# Fitting a minibinder to a YheC/YheD family protein

The target, a Paenibacillus YheC/YheD family protein or one domain of it: MLTQAGEPFDIRVLMQKNDRGRWAMTGMAARIGTPDSITSNLHGGGRAVSVLPFLKREYDPERAERLMEQLHAYSERIPPLLEARHGRLMEVGLDYGIDREARMWLLEVNSKPGRTVFRQTGEREAAVKSVENPILYARYVLGRHLRRVSP

The starting binder, 74 residues long: MDDELVAALLAFDPDDEEAIERAFEVLLEVFGDFSPGHRELLRRVLEVTLARTFGLDDEQFENLRRVARRVLSR

Predicted structure:
């Protein structure tokens, strides 16, 4: 949706299964596009920033904290619901919009989420987990499969 | 082990055969509990996982497969 300055933005949350096969939040970022863009797009000159400082700037500290709690709560509930409808998933990118009344909307679900956004926010742990978790999850699944079919 | 895995993944470049080769060498150590009879399955799992993680196109995927076969052939 739009910042106070009229820039389109969304909040990307990356949810991934970890080395134990459980959904966990890998990270989140506010993606800010140009004023002419319908959506935020890093390829088109957009930028990514840390979510909490961004929300404090765009709303207020109390609303920002409440929005963070909502981001966590929704992001934890959505991936299992998607699996119930669509079969096994390893990761999803969840794109949220927030309107000027601080109401949250799920804009898009991405099955092939990008990872470069976390380098731009400077969140090294998220950047590392974003590439590490798919590998460790693959090891987890393969190990279970081989134990089941091999003596 | 985690430090080497992270370094290899952060340096991964699907257009650089040396980077691909190093990534596979580290990944084989991480997955190293699997028997020789499962080498083909392991190769395919690693190829698909890397291709998905880094969003490879068809040409990059074929290059990845070629390098992976070389590495796993000893």
């Amino acid at each position: 949706m739009l910042t106070q300055a009229g820039e389109p933005f969304d909040i990307r949350v990356l949810m991934q299964k970890n080395d134990r096969g459980r959904w966990a939040m890998t990270g989140m970022a506010a993606r800010i596009g140009t004023p002419d863009s319908i959506t935020s797009n890093l390829h088109g000159g957009g930028r990514a920033v840390s979510v909490l400082p961004f929300l404090k700037r765009e709303y207020d500290p109390e609303r920002a904290e409440r929005l963070m709690e909502q981001l966590h709560a929704y992001s934890e509930r959505i991936p299992p619901l998607l699996e119930a409808r669509h079969g096994r998933l390893m990761e999803v990118g969840l794109d949220y919009g927030i309107d000027r009344e601080a109401r949250m909307w799920l804009l898009e679900v991405n099955s092939k989420p990008g990872r470069t956004v976390f380098r731009q926010t400077g969140e090294r742990e998220a950047a590392v987990k974003s590439v590490e978790n798919p590998i460790l999850y693959a090891r987890y699944v393969l190990g279970r499969h081989l134990r089941r079919v091999s003596p | 082990m985690d430090d080497e895995l992270v370094a290899a993944l952060l340096a991964f470049d699907p257009d650089d055969e040396e980077a691909i080769e190093r990534a596979f060498e580290v990944l084989l150590e991480v997955f190293g509990d699997f028997s020789p009879g499962h080498r083909e399955l392991l190769r395919r799992v690693l190829e698909v996982t890397l291709a998905r993680t880094f969003g490879l196109d068809d040409e990059q995927f074929e290059n990845l497969r070629r390098v992976a076969r070389r590495v796993l052939s000893r």

The site is mostly helical. Target Val128, Val131, Ile135, Ala138, Leu142 and Leu146 form a hydrophobic strip, bordered by charged Glu132 and Arg139 and by loop residues Ser111 and Arg115. Every structure and binding outcome here is a computed prediction, with no assay behind it.

Each mutant is built on, and compared with, the best design so far: the incumbent. Mutations always refer to the binder.

## Around target Val128 and Glu132

Q: Binder Leu10, in helix 1, grazes target Arg119, Val128 and Val131, while loop residue Asp57 has no lasting contact. What do L10M and D57S do?

A: They bring a predicted gain, and both carry forward. Met10 packs against target Ala127 and Val128, and binder Leu9 picks up target Glu132. Flexible methionine may fit this patch better, though Ser57, still out of contact, could contribute indirectly.

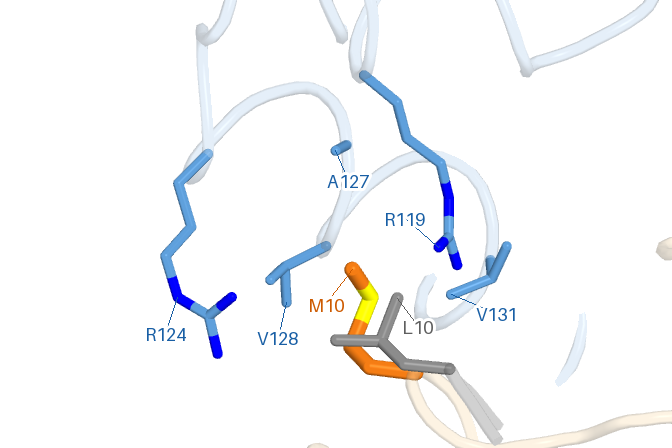
L10M near target Ala127 and Val128, with the old side chain gray, the new one orange and target residues blue. The close-ups each come from a single predicted structure, whose polar contacts are dashed; a bond that most other predictions lack is treated as absent in the text.

Q: Binder Asp2 has no steady partner, and Leu42 in helix 3 brushes target Leu142. How do D2N and L42I fare?

A: Another predicted gain makes this mutant the incumbent. Asn2 lightly touches target Glu132, Ile42 still only brushes Leu142, and binder Phe31 loses target Ile135. Contacts explain little, but removing an acid near Glu132 may ease repulsion.

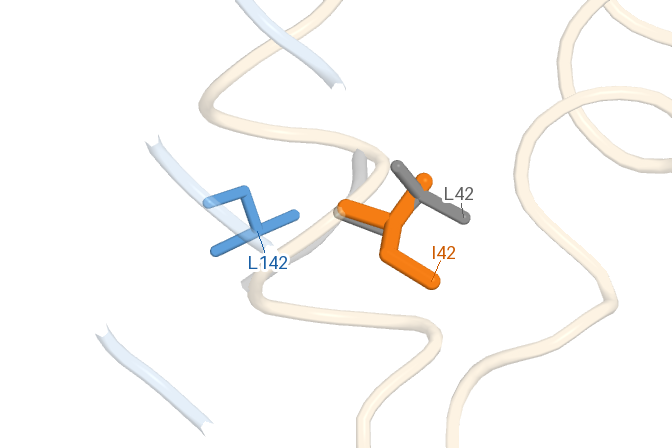
L42I beside target Leu142.

## Helix 3 and the edges of the strip

Q: Binder Leu50 rests on target Ile135. Binder Arg52 packs against target Met90, forms a salt bridge with Glu91 and hydrogen-bonds to the Ser111 backbone. What about L50Y with R52V?

A: The predicted loss is large. The complex cannot be placed reliably, so new contacts are unknown. Tyrosine may crowd Ile135, and valine cannot make arginine's polar bonds.

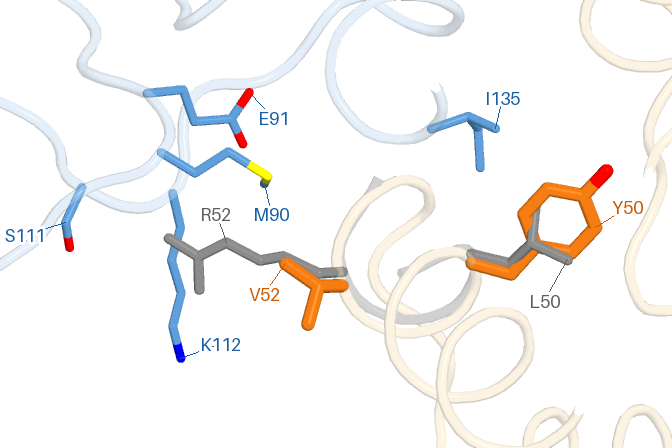
R52V and L50Y with target Met90, Glu91, Ser111 and Ile135.

Q: Binder Met10 lies against target Ala127 and Val128, and Asp33 in helix 2 pairs with target Arg139. What follows from M10W and D33Q?

A: A predicted loss. Trp10 keeps those neighbors and adds packing and a backbone hydrogen bond with target Arg119. Gln33 only skims Arg139, which binder Val30 now packs against. Tryptophan's bulk or the lost negative charge may be responsible; added contacts need not mean improvement.

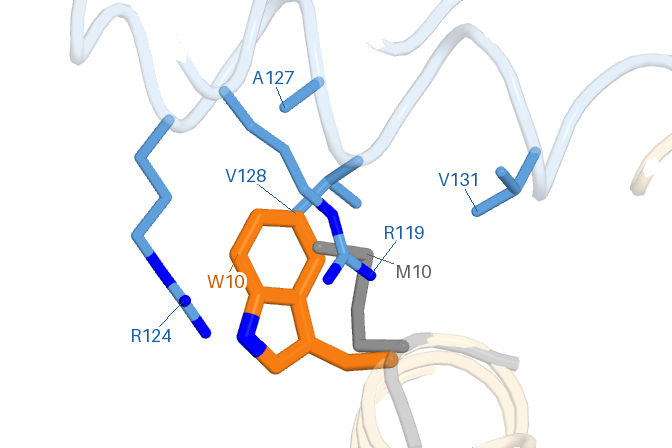
M10W among target Arg119, Ala127 and Val128.

Q: Binder Thr49 nestles against target Pro134, Ile135 and Ala138, while Arg52 reaches Met90, Glu91 and Ser111. What happens with T49I and R52K?

A: The pair gives a predicted loss. Ile49 adds target Met90, the only partner Lys52 keeps. Binder Thr53 loses target Pro134 and its backbone hydrogen bond to Arg115, suggesting that helix 3 shifts, perhaps around the larger isoleucine.

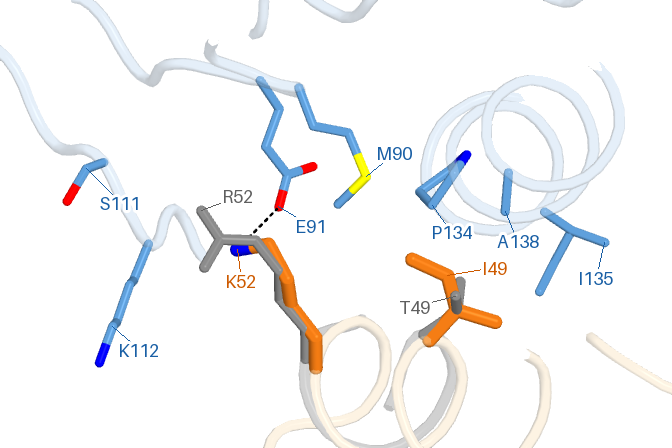
T49I and R52K near target Met90, Glu91, Pro134 and Ile135.

## Along the hydrophobic strip

Q: Binder Phe34 covers target Arg139, Leu142, Gly143 and Leu146; Met10 touches Ala127 and Val128 at the other end. What do M10H and F34D do?

A: They cause a large predicted loss. Neither new residue holds a contact. Binder Ile42 settles on target Leu142, but Asp33's salt bridge and Thr53's hydrogen bond disappear. More polar side chains probably suit these greasy patches poorly.

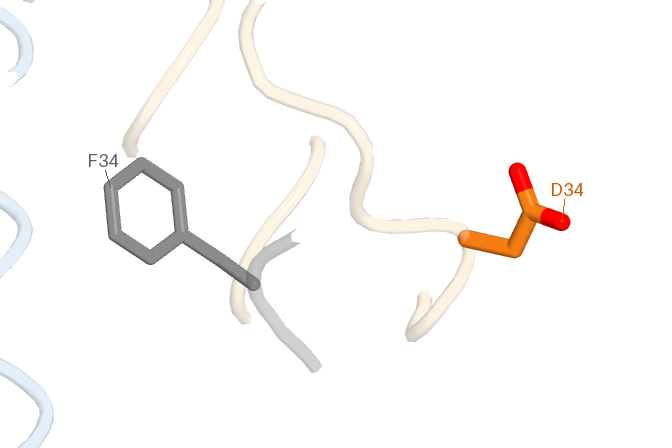
F34D, with the old binder overlaid on the new pose.

Q: Binder Leu5 grazes target Glu132 and Leu136, and Leu27 sits on Ile135. How about L5D and L27F?

A: The result is a steep predicted loss. Phe27 stays on Ile135, but Asp5 finds no partner. Binder Leu9 loses target Val131 and Glu132, while Met10 gains Arg119. Repulsion from Glu132, or crowding by the new ring, could be displacing helix 1.

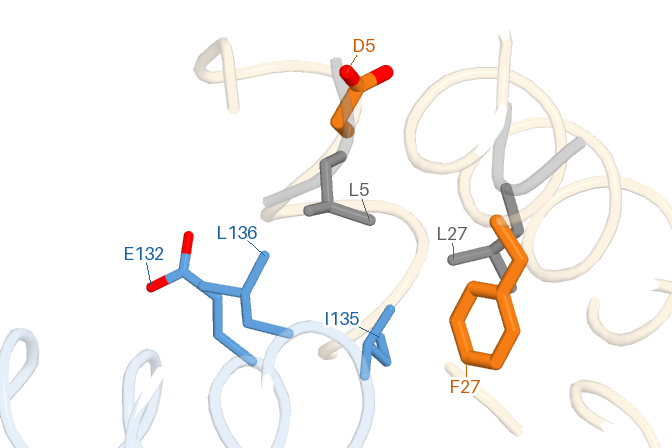
L27F and L5D with target Glu132, Ile135 and Leu136.

Q: Binder Asp16, in a loop, has no stable contact, whereas Arg52 engages target Met90, Glu91 and Ser111. What comes of D16N and R52Q?

A: Predicted binding is essentially unchanged, and the incumbent stays. Asn16 remains free, and Gln52 merely brushes target Arg115. Arginine's bonds therefore look dispensable, unless D16N offsets their removal.

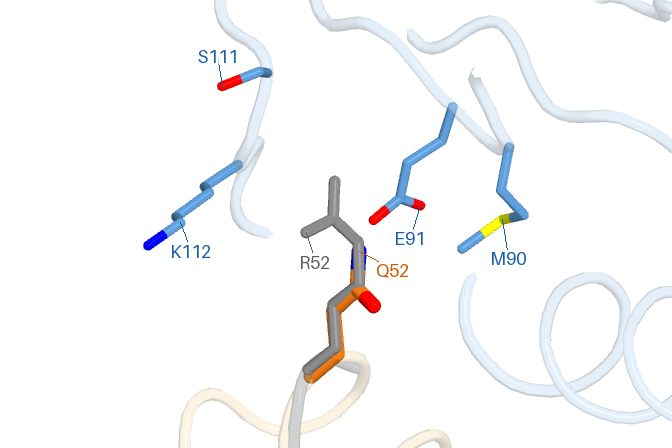
R52Q near target Met90, Glu91 and Ser111.

Q: Binder Phe31 presses on target Ala138, Arg139 and Leu142, and Leu41 also meets Leu142. What do F31D and L41K bring?

A: A large predicted loss, with no trustworthy binding pose. Both mutations put charges against a hydrophobic surface, where shedding water is likely to be costly.

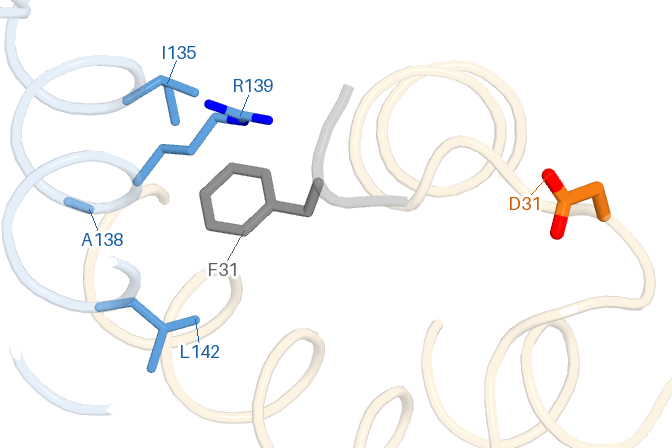
F31D overlaid on the earlier design's pose, with target Ala138, Arg139 and Leu142.

Q: Binder Val45 lightly touches target Ala138 and Leu142, and Arg52 still bridges to Glu91. How do V45Q and R52D turn out?

A: This mutant shows a heavy predicted loss. Gln45 packs against Ala138, while Asp52 has no steady contact. Target Glu91 may repel the aspartate, and glutamine brings a polar group to the strip.

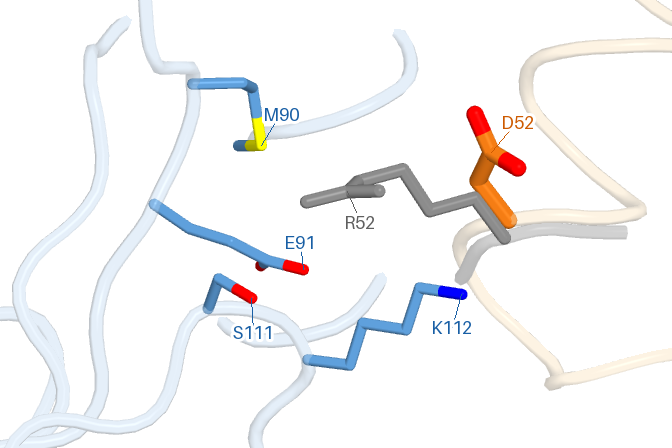
R52D with target Met90, Glu91 and Ser111.

Q: Binder Asn2 skims target Glu132, and Leu5 skims both Glu132 and Leu136. What is the effect of N2F and L5M?

A: The prediction stays about level, so neither is kept. Phe2 grazes Leu136, and Met5 packs against Glu132 and Leu136, but binder Leu9 lets go of Glu132. This edge seems to tolerate different uncharged side chains.

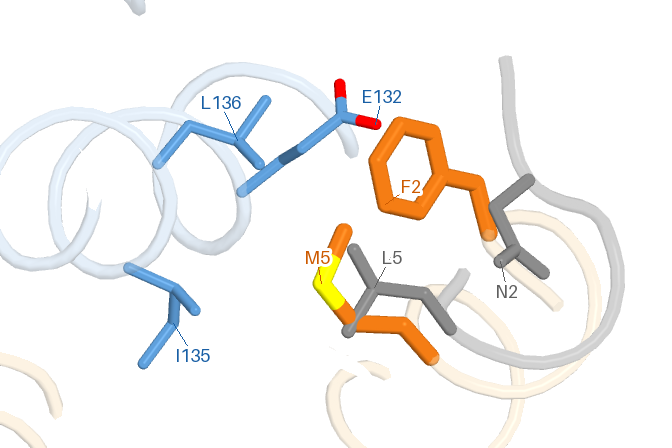
L5M and N2F near target Glu132 and Leu136.

Q: Binder Phe31 contacts target Ala138, Arg139 and Leu142, while Leu50 contacts Ile135. What about F31Y and L50A?

A: A large predicted loss follows, and the binder's placement becomes uncertain. Tyrosine's hydroxyl may be awkward to bury, or alanine may leave a gap over Ile135.

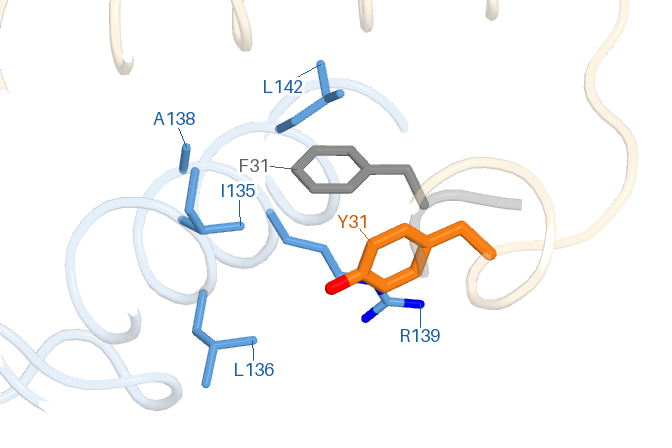
F31Y overlaid on the earlier design's pose, with target Ile135, Ala138, Arg139 and Leu142.

Q: Binder Phe34 spans target Arg139, Leu142, Gly143 and Leu146, and Arg52 reaches Met90, Glu91 and Ser111. What do F34G and R52S do?

A: Together they produce a sharp predicted loss. Gly34 holds no contact, and Ser52 just brushes target Arg115. Binder Val30 gains packing on target Arg139, but Asp33's salt bridge goes. As with F34D, the missing ring is a likely contributor.

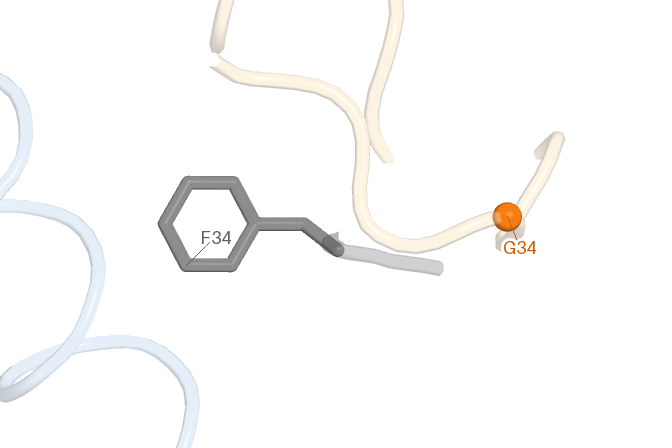
F34G, with the old binder superimposed on the new pose.

## The rim and the surface around target Arg139

Q: Binder Met1 leans on target Val128 and Glu132, and Asp33 forms a salt bridge with Arg139. Where do M1S and D33E lead?

A: To a predicted gain, and both enter the incumbent. Neither Ser1 nor Glu33 keeps a steady contact, while binder Val30 packs against Arg139. That packing also appeared in losing mutants, so the contacts do not explain this result.

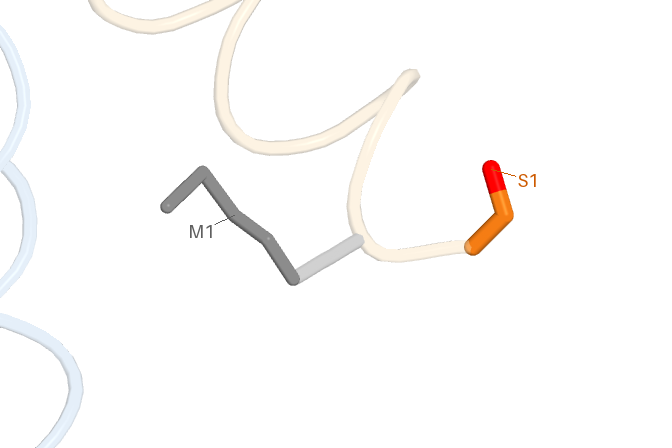
M1S, with the old binder laid over the new pose.

Q: Binder Asn2 grazes target Glu132, and loop residue His38 rests on Leu146. How do N2D and H38D fare?

A: The predicted loss is large. Asp2 sits close to the like-charged Glu132, and Asp38 still touches Leu146. Repulsion at position 2 would fit the earlier gain with D2N, though a charge against leucine may also hurt.

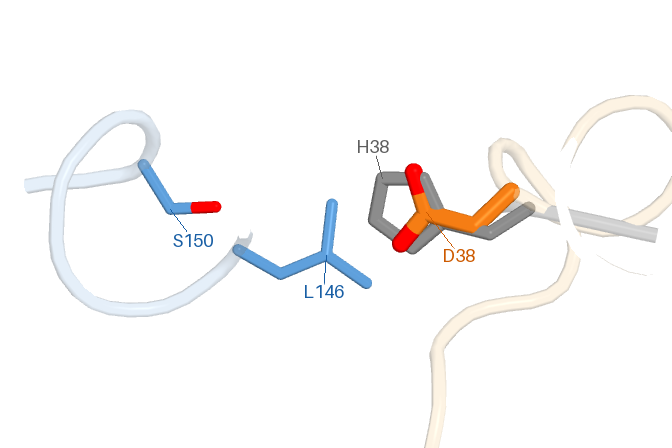
H38D beside target Leu146 and Ser150.

Q: Binder Phe31 packs against target Ala138, Arg139 and Leu142, while Arg52 now only brushes Ser111 and Arg115. What follows from F31M and R52E?

A: A large predicted loss. Met31 retains only Arg139, and Glu52 grazes Arg115. Binder Met10 also loses target Ala127, and Thr49 loses Ala138. Methionine may not fill the ring's space, and an acid at 52 may again be unwelcome.

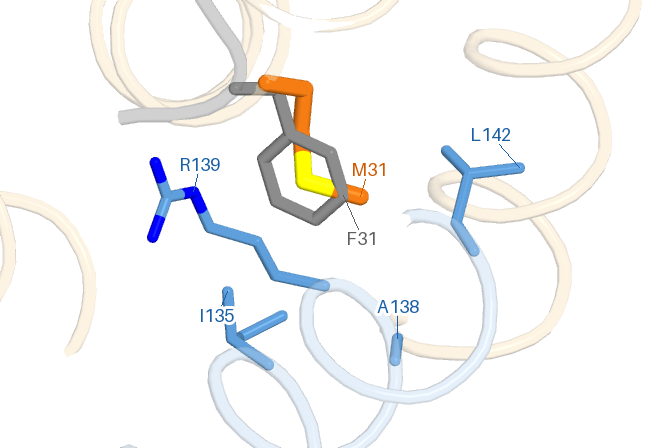
F31M with target Ala138, Arg139 and Leu142.

## What this target wants

The best design carries M1S, D2N, L10M, D33E, L42I and D57S. It shows a large predicted gain over the start, and its interface is modelled with confidence.

Its sequence: SNDELVAALMAFDPDDEEAIERAFEVLLEVFGEFSPGHRELIRRVLEVTLARTFGLSDEQFENLRRVARRVLSR

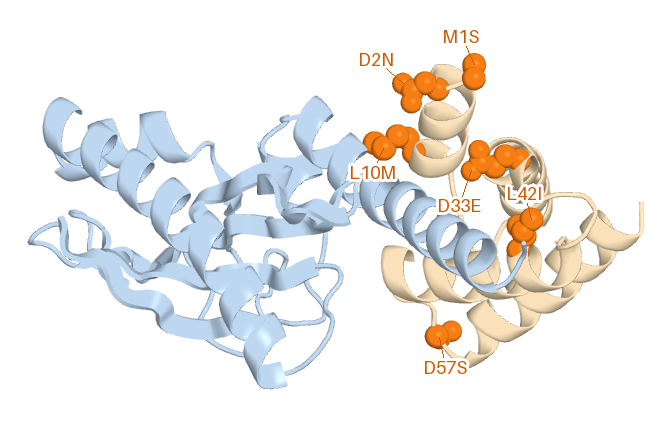
The final complex, with the target pale blue, the binder pale orange and side chains that differ from the start as orange spheres.

The predictions favor continuous hydrophobic cover of the target's strip. At one end, binder Val6, Leu9, Met10 and Phe54 cover target Ala127, Val128 and Val131. In the middle, binder Leu27 and the compact Thr49 meet target Ile135, while Thr53 makes a backbone hydrogen bond to target Arg115. At the other end, binder Val30, Phe31, Phe34, His38 and Leu41 cover target Arg139, Leu142 and Leu146.

Because mutations came in pairs, single-position lessons are inferences. The predictions favor keeping phenylalanine at binder positions 31 and 34, leucine at 50 and methionine at 10, with uncharged residues at 2 and 5. Salt bridges from positions 33 and 52 appear optional. They disfavor new charges along the strip, and acids facing the target's Glu132 or Glu91.